# Varying a nanobody against the FluMu Ner protein

The target is the DNA-binding protein Ner from the Mu-like prophage FluMu.

Target sequence: MSVLEKPKKTAEQDWHRADILAELKKNGWSLRSLAKEGQVSYNTLKTVLDKSYPKMERLVANAIGVPPEVIWAGRFAERNKRPTLQHKY

Starting nanobody, numbered sequentially along the chain: QLQLVESGGGLVQAGGSLRLSCTASGSAYTMGWFRQGPGKEREFVASINSSGTATYYVDSVKGRFTISRDNAKNTLYLQMNSLKSEDTAVYYCAAQPSVLEPLFPHWGKGTRVTVSS

Backbone model:
């Protein structure tokens, strides 16, 4: 029972890291200034660009002004796959 | 607590236009609109940053909807043009009081938009 569908274009694609940084800058943030505001280290915040990290995703999303699932649609799609495993019978 | 009051919803024919307003009880960092159609999950529609210099839209409304804000009045707007039946929903104003708070912890009661064919 497959539930994979057509959200391939929008729901499964994360923003490129360069685009994330550009949108932060448009909103007056660098990673360093946002890390300072969020009371985390720069290196901790920077990991969100490479790895799934829900707490840092929320900090970045808050600074840009869109839900994190808009920025990281692919990460959120992966997080949501496990609830249907009861059909693997 | 930031309070949000929406207005401007109503019944409109397909192809028509409608302007939603939302007045906040104080200043907010990011403001935005969400909507929930019949039998659907609430979805992001649009957001605008604190200075009004950056706007974001869900793909389905790009080119038809325009978000704006008037910070002197603490008021958010959504201009909706070329309305389609798929735009029928309760529209919610949402606001983020500061960058450190969760995105959109404060919500209005919503205003109903019905698009008839």
């Amino acid at each position: 029972m497959s539930v994979l569908e057509k959200p391939k274009k929008t729901a499964e694609q994360d923003w490129h890291r360069a685009d994330i940084l550009a949108e932060l800058k448009k909103n007056g943030w660098s990673l360093r200034s946002l890390a300072k505001e969020g009371q985390v280290s720069y290196n901790t915040l920077k990991t969100v660009l490479d790895k799934s990290y829900p707490k840092m995703e929320r900090l970045v999303a808050n600074a840009i002004g869109v839900p994190p699932e808009v920025i990281w649609a692919g990460r959120f799609a992966e997080r949501n796959k496990r609830p249907t495993l009861q059909h693997k019978y | 607590q930031l309070q949000l009051v929406e207005s401007g919803g109503g019944l409109v024919q397909a192809g028509g236009s409608l302007r939603l307003s939302c007045t906040a009880s104080g200043s907010a960092y990011t403001m935005g609109w969400f909507r929930q159609g019949p039998g659907k999950e609430r979805e992001f529609v649009a957001s605008i940053n604190s200075s009004g210099t950056a706007t974001y839209y869900v793909d389905s409304v790009k080119g038809r909807f325009t978000i704006s804000r008037d910070n002197a009045k603490n008021t958010l707007y959504l201009q909706m043009n070329s309305l389609k039946s798929e735009d029928t929903a309760v529209y919610y104003c949402a606001a983020q009081p500061s960058v450190l708070e969760p995105l959109f912890p404060h919500w209005g009661k919503g205003t109903r938009v019905t698009v008839s064919s």

All structures and outcomes here were computed, not measured, with shifts in binding reflecting how a structure prediction model rated each interface.

## 1. T30→I

The first mutant, T30→I, was about as likely to bind as the starting nanobody, by the model. Threonine and isoleucine both rested against the target's G65, so trading a hydroxyl for more hydrocarbon brought no new partner. The start remained the running best.

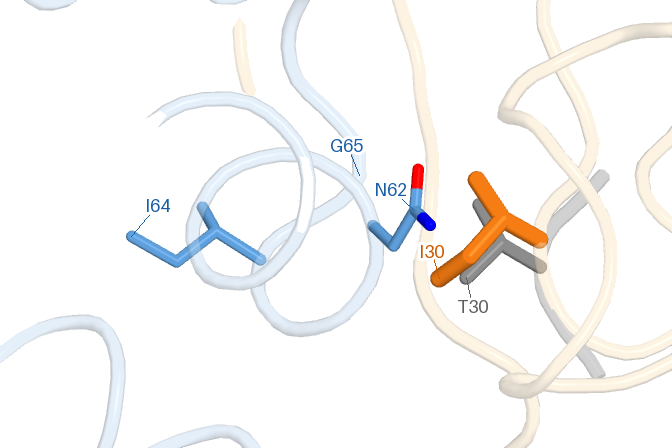
T30→I beside target N62, I64 and G65, with the old side chain in gray, the new one in orange and target residues in blue. Throughout, dashed lines are the polar contacts of just the one model drawn; the text follows the consensus of the predictions, so the two can differ.

## 2. L100→R/P102→Y

With L100→R/P102→Y, the predicted chance of binding hardly moved, and neither change was kept. Arginine preserved leucine's packing against target E37 and added a salt bridge to it, while the binder's V99 gained a backbone hydrogen bond to target N62. Tyrosine, like proline before it, only grazed N62. A salt bridge may gain little when both charges must give up water to form it.

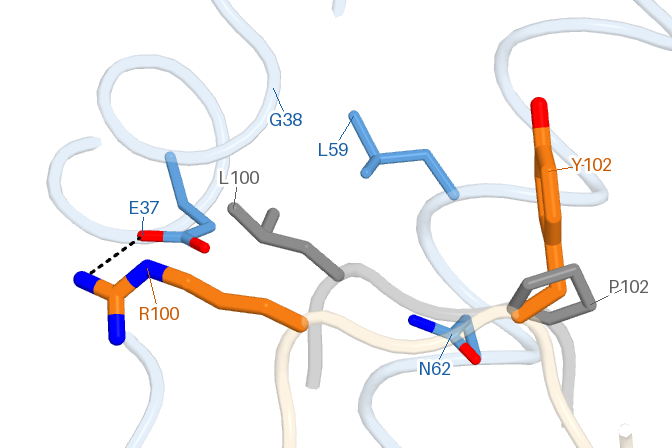
L100→R/P102→Y with target E37, G38, L59 and N62.

## 3. Q96→I

Q96→I made the nanobody more likely to bind, by the model, and became the running best. Glutamine had hydrogen-bonded to the backbone of target N62, whereas isoleucine packed against that residue. The binder's Y29 gained packing and a hydrogen bond with target A63, and its V99 backbone bonded to N62. Meanwhile, binder L103 lost its bond to N62 and its contacts with target G65 and V66. A branched, nonpolar residue may have helped the surrounding loops settle against the target helix.

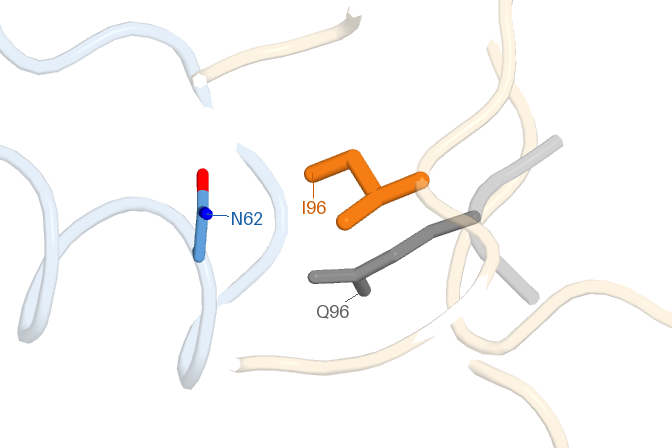
Q96→I next to target N62.

## 4. L103→Y

The model judged L103→Y less likely to bind, so it was dropped. Tyrosine lay against target P67 and P68 just as leucine had, but two other contacts disappeared: binder L100 with target E37, and binder F104 with target P67. Making room for the larger ring probably nudged the rest of the loop.

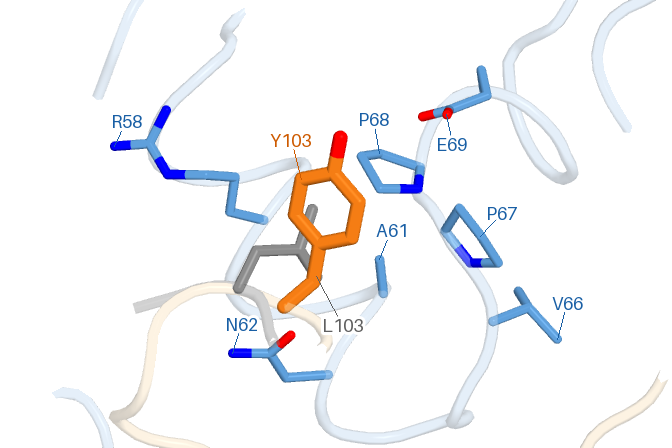
L103→Y among target residues including R58, N62, P67 and P68.

## 5. Y29→L

After Y29→L, binding was predicted to be about as likely as before. Tyrosine had hydrogen-bonded to target W29 and the backbone of A63, and had also packed against A63. Leucine found no lasting partner. Elsewhere, binder L103 picked up target A61 and binder L100 let go of target E37. The tyrosine's bonds seemed dispensable in this setting, though the running best retained it.

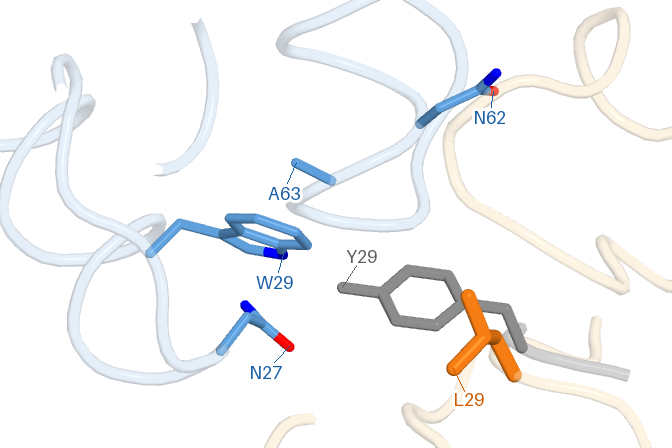
Y29→L near target N27, W29, N62 and A63.

## 6. S47→N/I96→L

The S47→N/I96→L mutant was far less likely to bind, according to the model, and was discarded. Serine had made one hydrogen bond to the backbone of target G65. Asparagine bonded to the backbones of both I64 and G65, and leucine at 96 still met target N62.

The neighbors shifted, however. Binder N49 lost its bond to target N27 and binder Y56 lost its hold on target E23, despite new contacts from binder A54 to target K26 and from Y56 to target V70. Extra bulk at 47 may have displaced this patch, but the two changes were not tested apart.

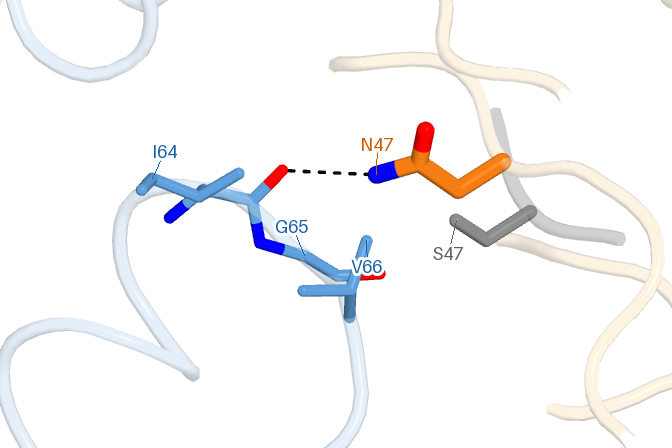
S47→N with target I64, G65 and V66.

## 7. Y56→L

Y56→L lowered the modelled likelihood of binding, and tyrosine stayed. It had packed against target W15, E23, I64 and V66 while hydrogen-bonding to E23 and N27. Leucine kept most of the packing but lost I64 and both bonds, and binder N49 also stopped bonding to N27. This partly polar site appears to suit a ring tipped with a hydroxyl better than a purely greasy side chain.

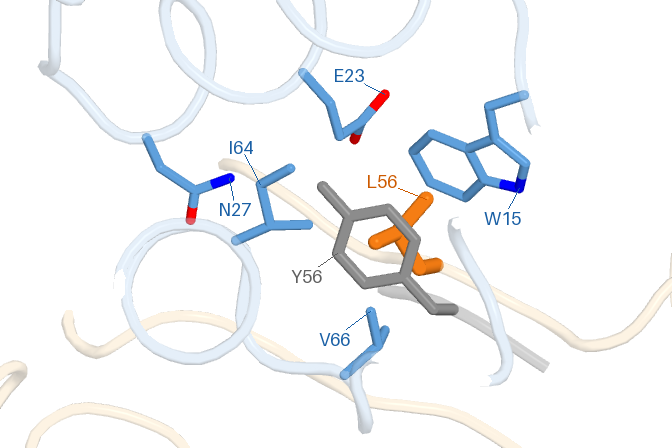
Y56→L among target W15, E23, N27, I64 and V66.

## 8. L103→P

By the model, L103→P was far more likely to bind, and it took over as the running best. Leucine had leaned on target P67 and P68, and proline sat against R58 and P68 instead. That modest exchange hardly explains so large an effect. Proline restricts its own backbone, so it may have held the loop in a favorable shape as neither leucine nor tyrosine could.

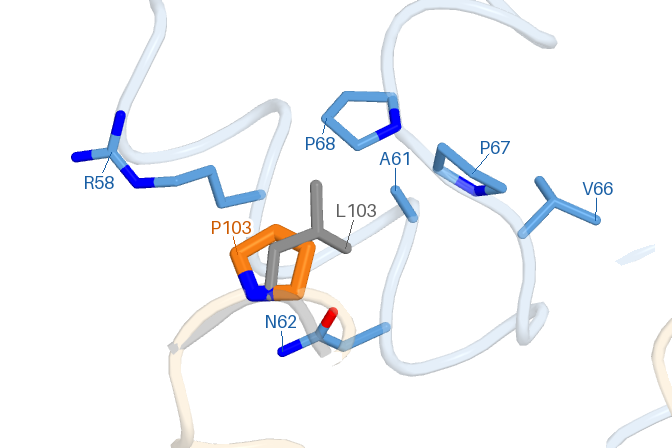
L103→P with target residues including R58, P67 and P68.

## 9. Y29→H/S47→T

Combining Y29→H/S47→T left the nanobody much less likely to bind in the prediction, and both changes were set aside. Histidine exchanged tyrosine's contacts with target W29 and A63 for a bond to the backbone of N62. Threonine kept serine's bond to target G65, although binder F104 lost contact with that glycine. Since position 29 had earlier tolerated leucine, threonine's extra methyl group is a plausible culprit, but histidine cannot be excluded.

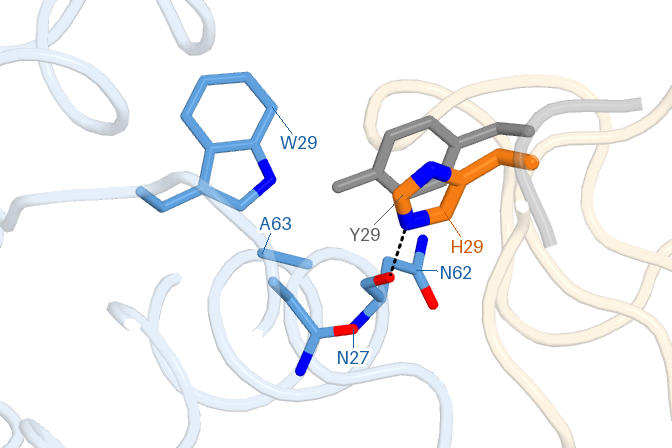
Y29→H beside target N27, W29, N62 and A63.

## 10. S98→L

S98→L came out far less likely to bind, by the model, and was not kept. Serine had only brushed target N62, and leucine made no consistent contact, yet binder Y29 lost its interactions with target W29 and A63. Losing those had cost little in mutant 5, so the contacts alone do not explain the drop. Serine may help maintain the shape of its loop.

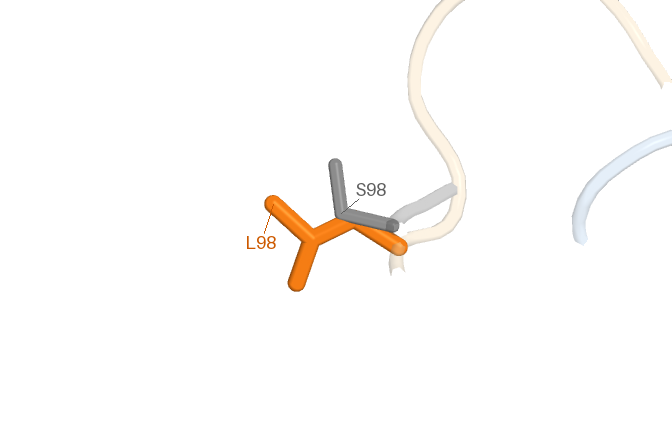
S98→L, with no target residue close enough to be drawn.

## 11. I96→S/V99→R

The model rated I96→S/V99→R much less likely to bind, so the running best stood. Serine replaced isoleucine's packing on target N62 with a hydrogen bond. Arginine kept valine's backbone bond to N62 and its contact with target W29, but packed against E37 in place of N62 and A63. Binder Y29 moved from A63 to N62, binder T30 bonded to N62, and binder P103 left target P68. The added polar contacts apparently could not make up for the lost nonpolar fit.

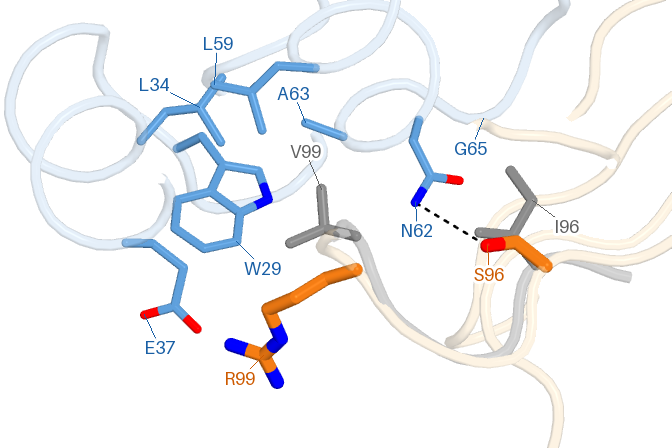
I96→S/V99→R with target residues including W29, E37, N62 and A63.

## 12. T30→I/A54→P

Binding became more likely with T30→I/A54→P, by the model, and both changes were carried forward. Position 30 stayed against target G65. Where alanine had scarcely reached target N27, proline packed against both K26 and N27, while binder L100 loosened from target E37. T30→I alone had made no clear difference in the starting design, which suggests that proline's fit against this helix supplied the benefit.

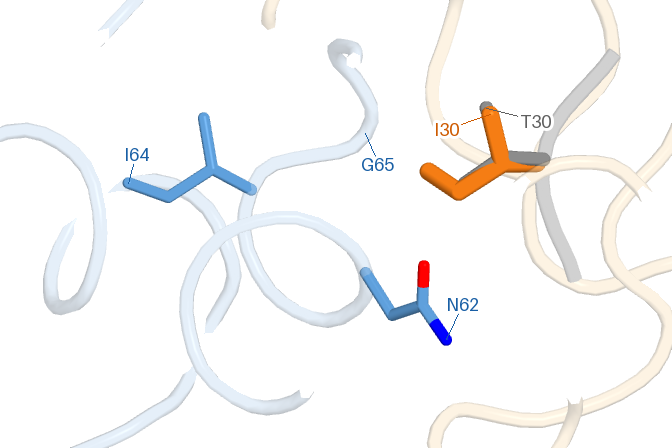
T30→I near target N62, I64 and G65.

## 13. P97→R/L100→I

P97→R/L100→I raised the predicted likelihood of binding and gave a new running best. Neither proline nor arginine at 97 held a consistent target contact, and isoleucine at 100 skimmed target E37, G38 and L59 much as leucine had. The contacts do not account for the gain, and neither change can be credited alone.

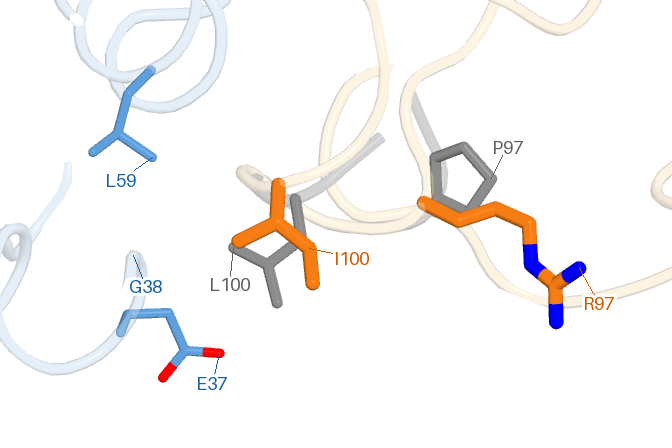
P97→R/L100→I with target E37, G38 and L59.

## 14. V99→R

On its own, V99→R was far less likely to bind, by the model, and was rejected. Valine had nestled among target W29, L34, E37, L59, N62 and A63, with its backbone bonded to N62. The model could not place the arginine mutant reliably, so its contacts are unknown. A long, charged side chain probably fits poorly in this largely nonpolar pocket, even with E37 nearby.

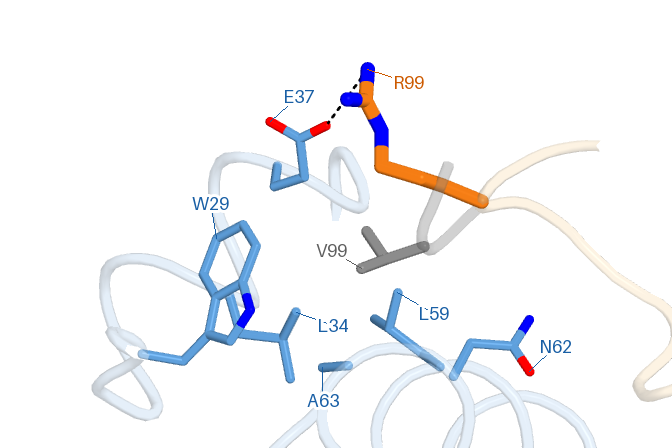
V99→R with target W29, L34, E37, L59, N62 and A63.

## 15. S50→R/I100→L

The model found S50→R/I100→L about as likely to bind as the running best, which stayed in place. Position 50 had no stable contact with the target as either serine or arginine. Leucine at 100 settled against target G38, which isoleucine had only grazed, and binder V99 lost contact with target E37. Both changed positions appeared peripheral.

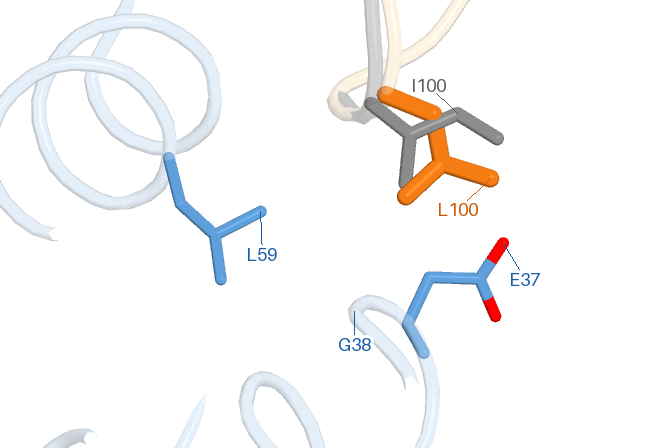
I100→L beside target E37, G38 and L59.

## 16. V99→D/P103→I

V99→D/P103→I sharply reduced the modelled chance of binding and went no further. Aspartate kept the backbone bond to target N62, but of valine's packing partners it retained only W29, and it brought a negative charge close to target E37. Isoleucine at 103 kept target P68 and traded R58 for A61 and N62, while binder Y56 gained target W15. Charge repulsion, a poorly filled pocket and the loss of proline's stiffness could all have contributed.

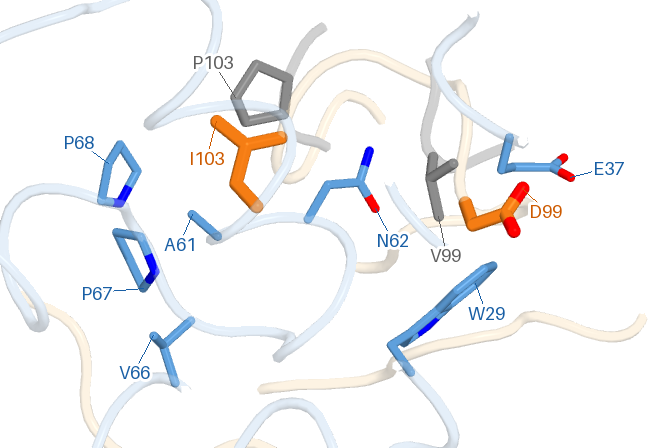
V99→D/P103→I with target residues including W29, E37, A61, N62 and P68.

## 17. I30→V/S47→E

With I30→V/S47→E, the nanobody was far less likely to bind, by the model, and neither change was adopted. Isoleucine had packed against target G65 and serine had bonded to its backbone, but the mutant gave no trustworthy bound arrangement to compare. Position 30 had accepted both threonine and isoleucine, so suspicion falls on glutamate, which would bring bulk and negative charge up to the target's backbone.

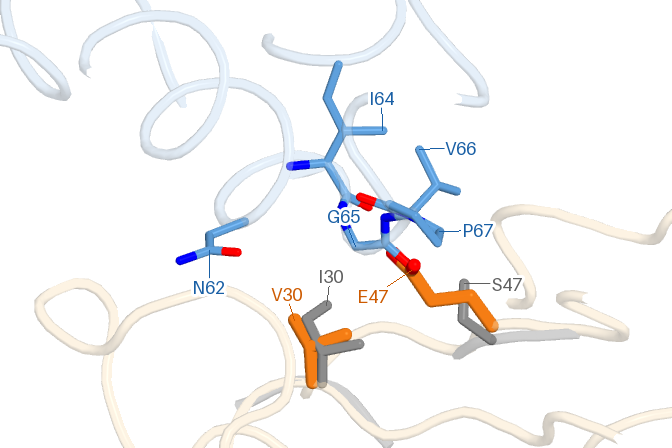
I30→V/S47→E laid onto the earlier design's pose, with target N62, I64, G65, V66 and P67.

## 18. V99→Y/I100→Q

V99→Y/I100→Q was predicted to be less likely to bind and was not retained. Both new residues hydrogen-bonded to target E37, which isoleucine had only brushed. Tyrosine also kept the backbone bond to target N62 and the packing against W29 and E37, but lost valine's packing with L34, L59, N62 and A63. The extra bonds seem to have been a poor trade for filling the pocket, though neither change was isolated.

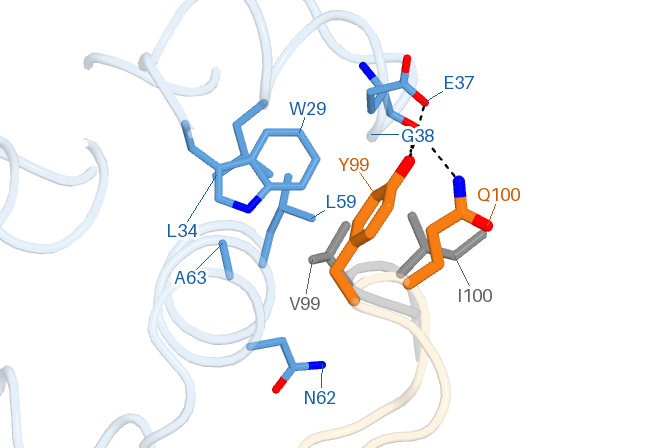
V99→Y/I100→Q among target residues including W29, L34, E37, L59 and A63.

## What this target wants from a binder

The best design overall was mutant 13, carrying T30→I/A54→P/Q96→I/P97→R/L100→I/L103→P. By the model, it was far more likely to bind than the start, and its interface was predicted with confidence.

Final sequence: QLQLVESGGGLVQAGGSLRLSCTASGSAYIMGWFRQGPGKEREFVASINSSGTPTYYVDSVKGRFTISRDNAKNTLYLQMNSLKSEDTAVYYCAAIRSVIEPPFPHWGKGTRVTVSS

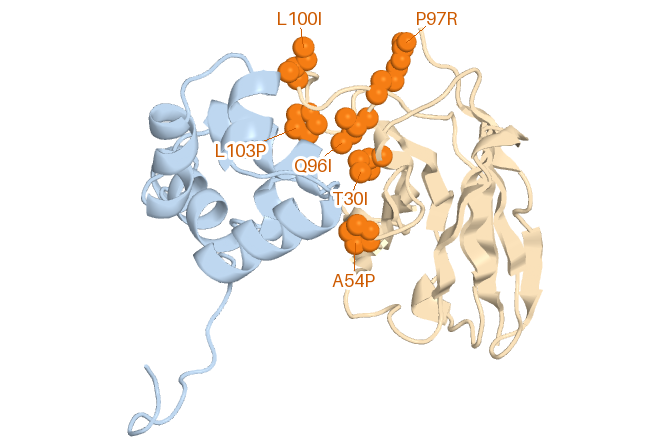
The whole final complex, with the target in pale blue, the binder in pale orange and side chains that differ from the start as orange spheres.

The predictions favor compact, nonpolar side chains around the target helix that carries N62. Binder V99 fills the pocket lined by target W29, L34, L59 and A63, binder I96 rests on N62, and the backbones of binder V99 and E101 bond to that same asparagine. Proline is favored at binder position 103, against target R58 and P68, and probably at 54, against target K26 and N27.

Along the target's G65 to P67 loop, the modelled interface uses the binder's aromatic F34, F44 and F104, which were never varied, and a small hydrogen-bonding serine at 47. At binder position 56, the predictions prefer tyrosine, which both packs and bonds to target E23 and N27. Binder positions 30, 50, 100 and 102 look more forgiving, and 29 tolerated leucine.

The predictions argue against charged or bulky residues at binder position 99, leucine at 98 and tyrosine at 103. Larger residues at 47 also look risky, although each was tried alongside another change. Added hydrogen bonds or a salt bridge were no guarantee of better predicted binding, especially when they came at the expense of close packing.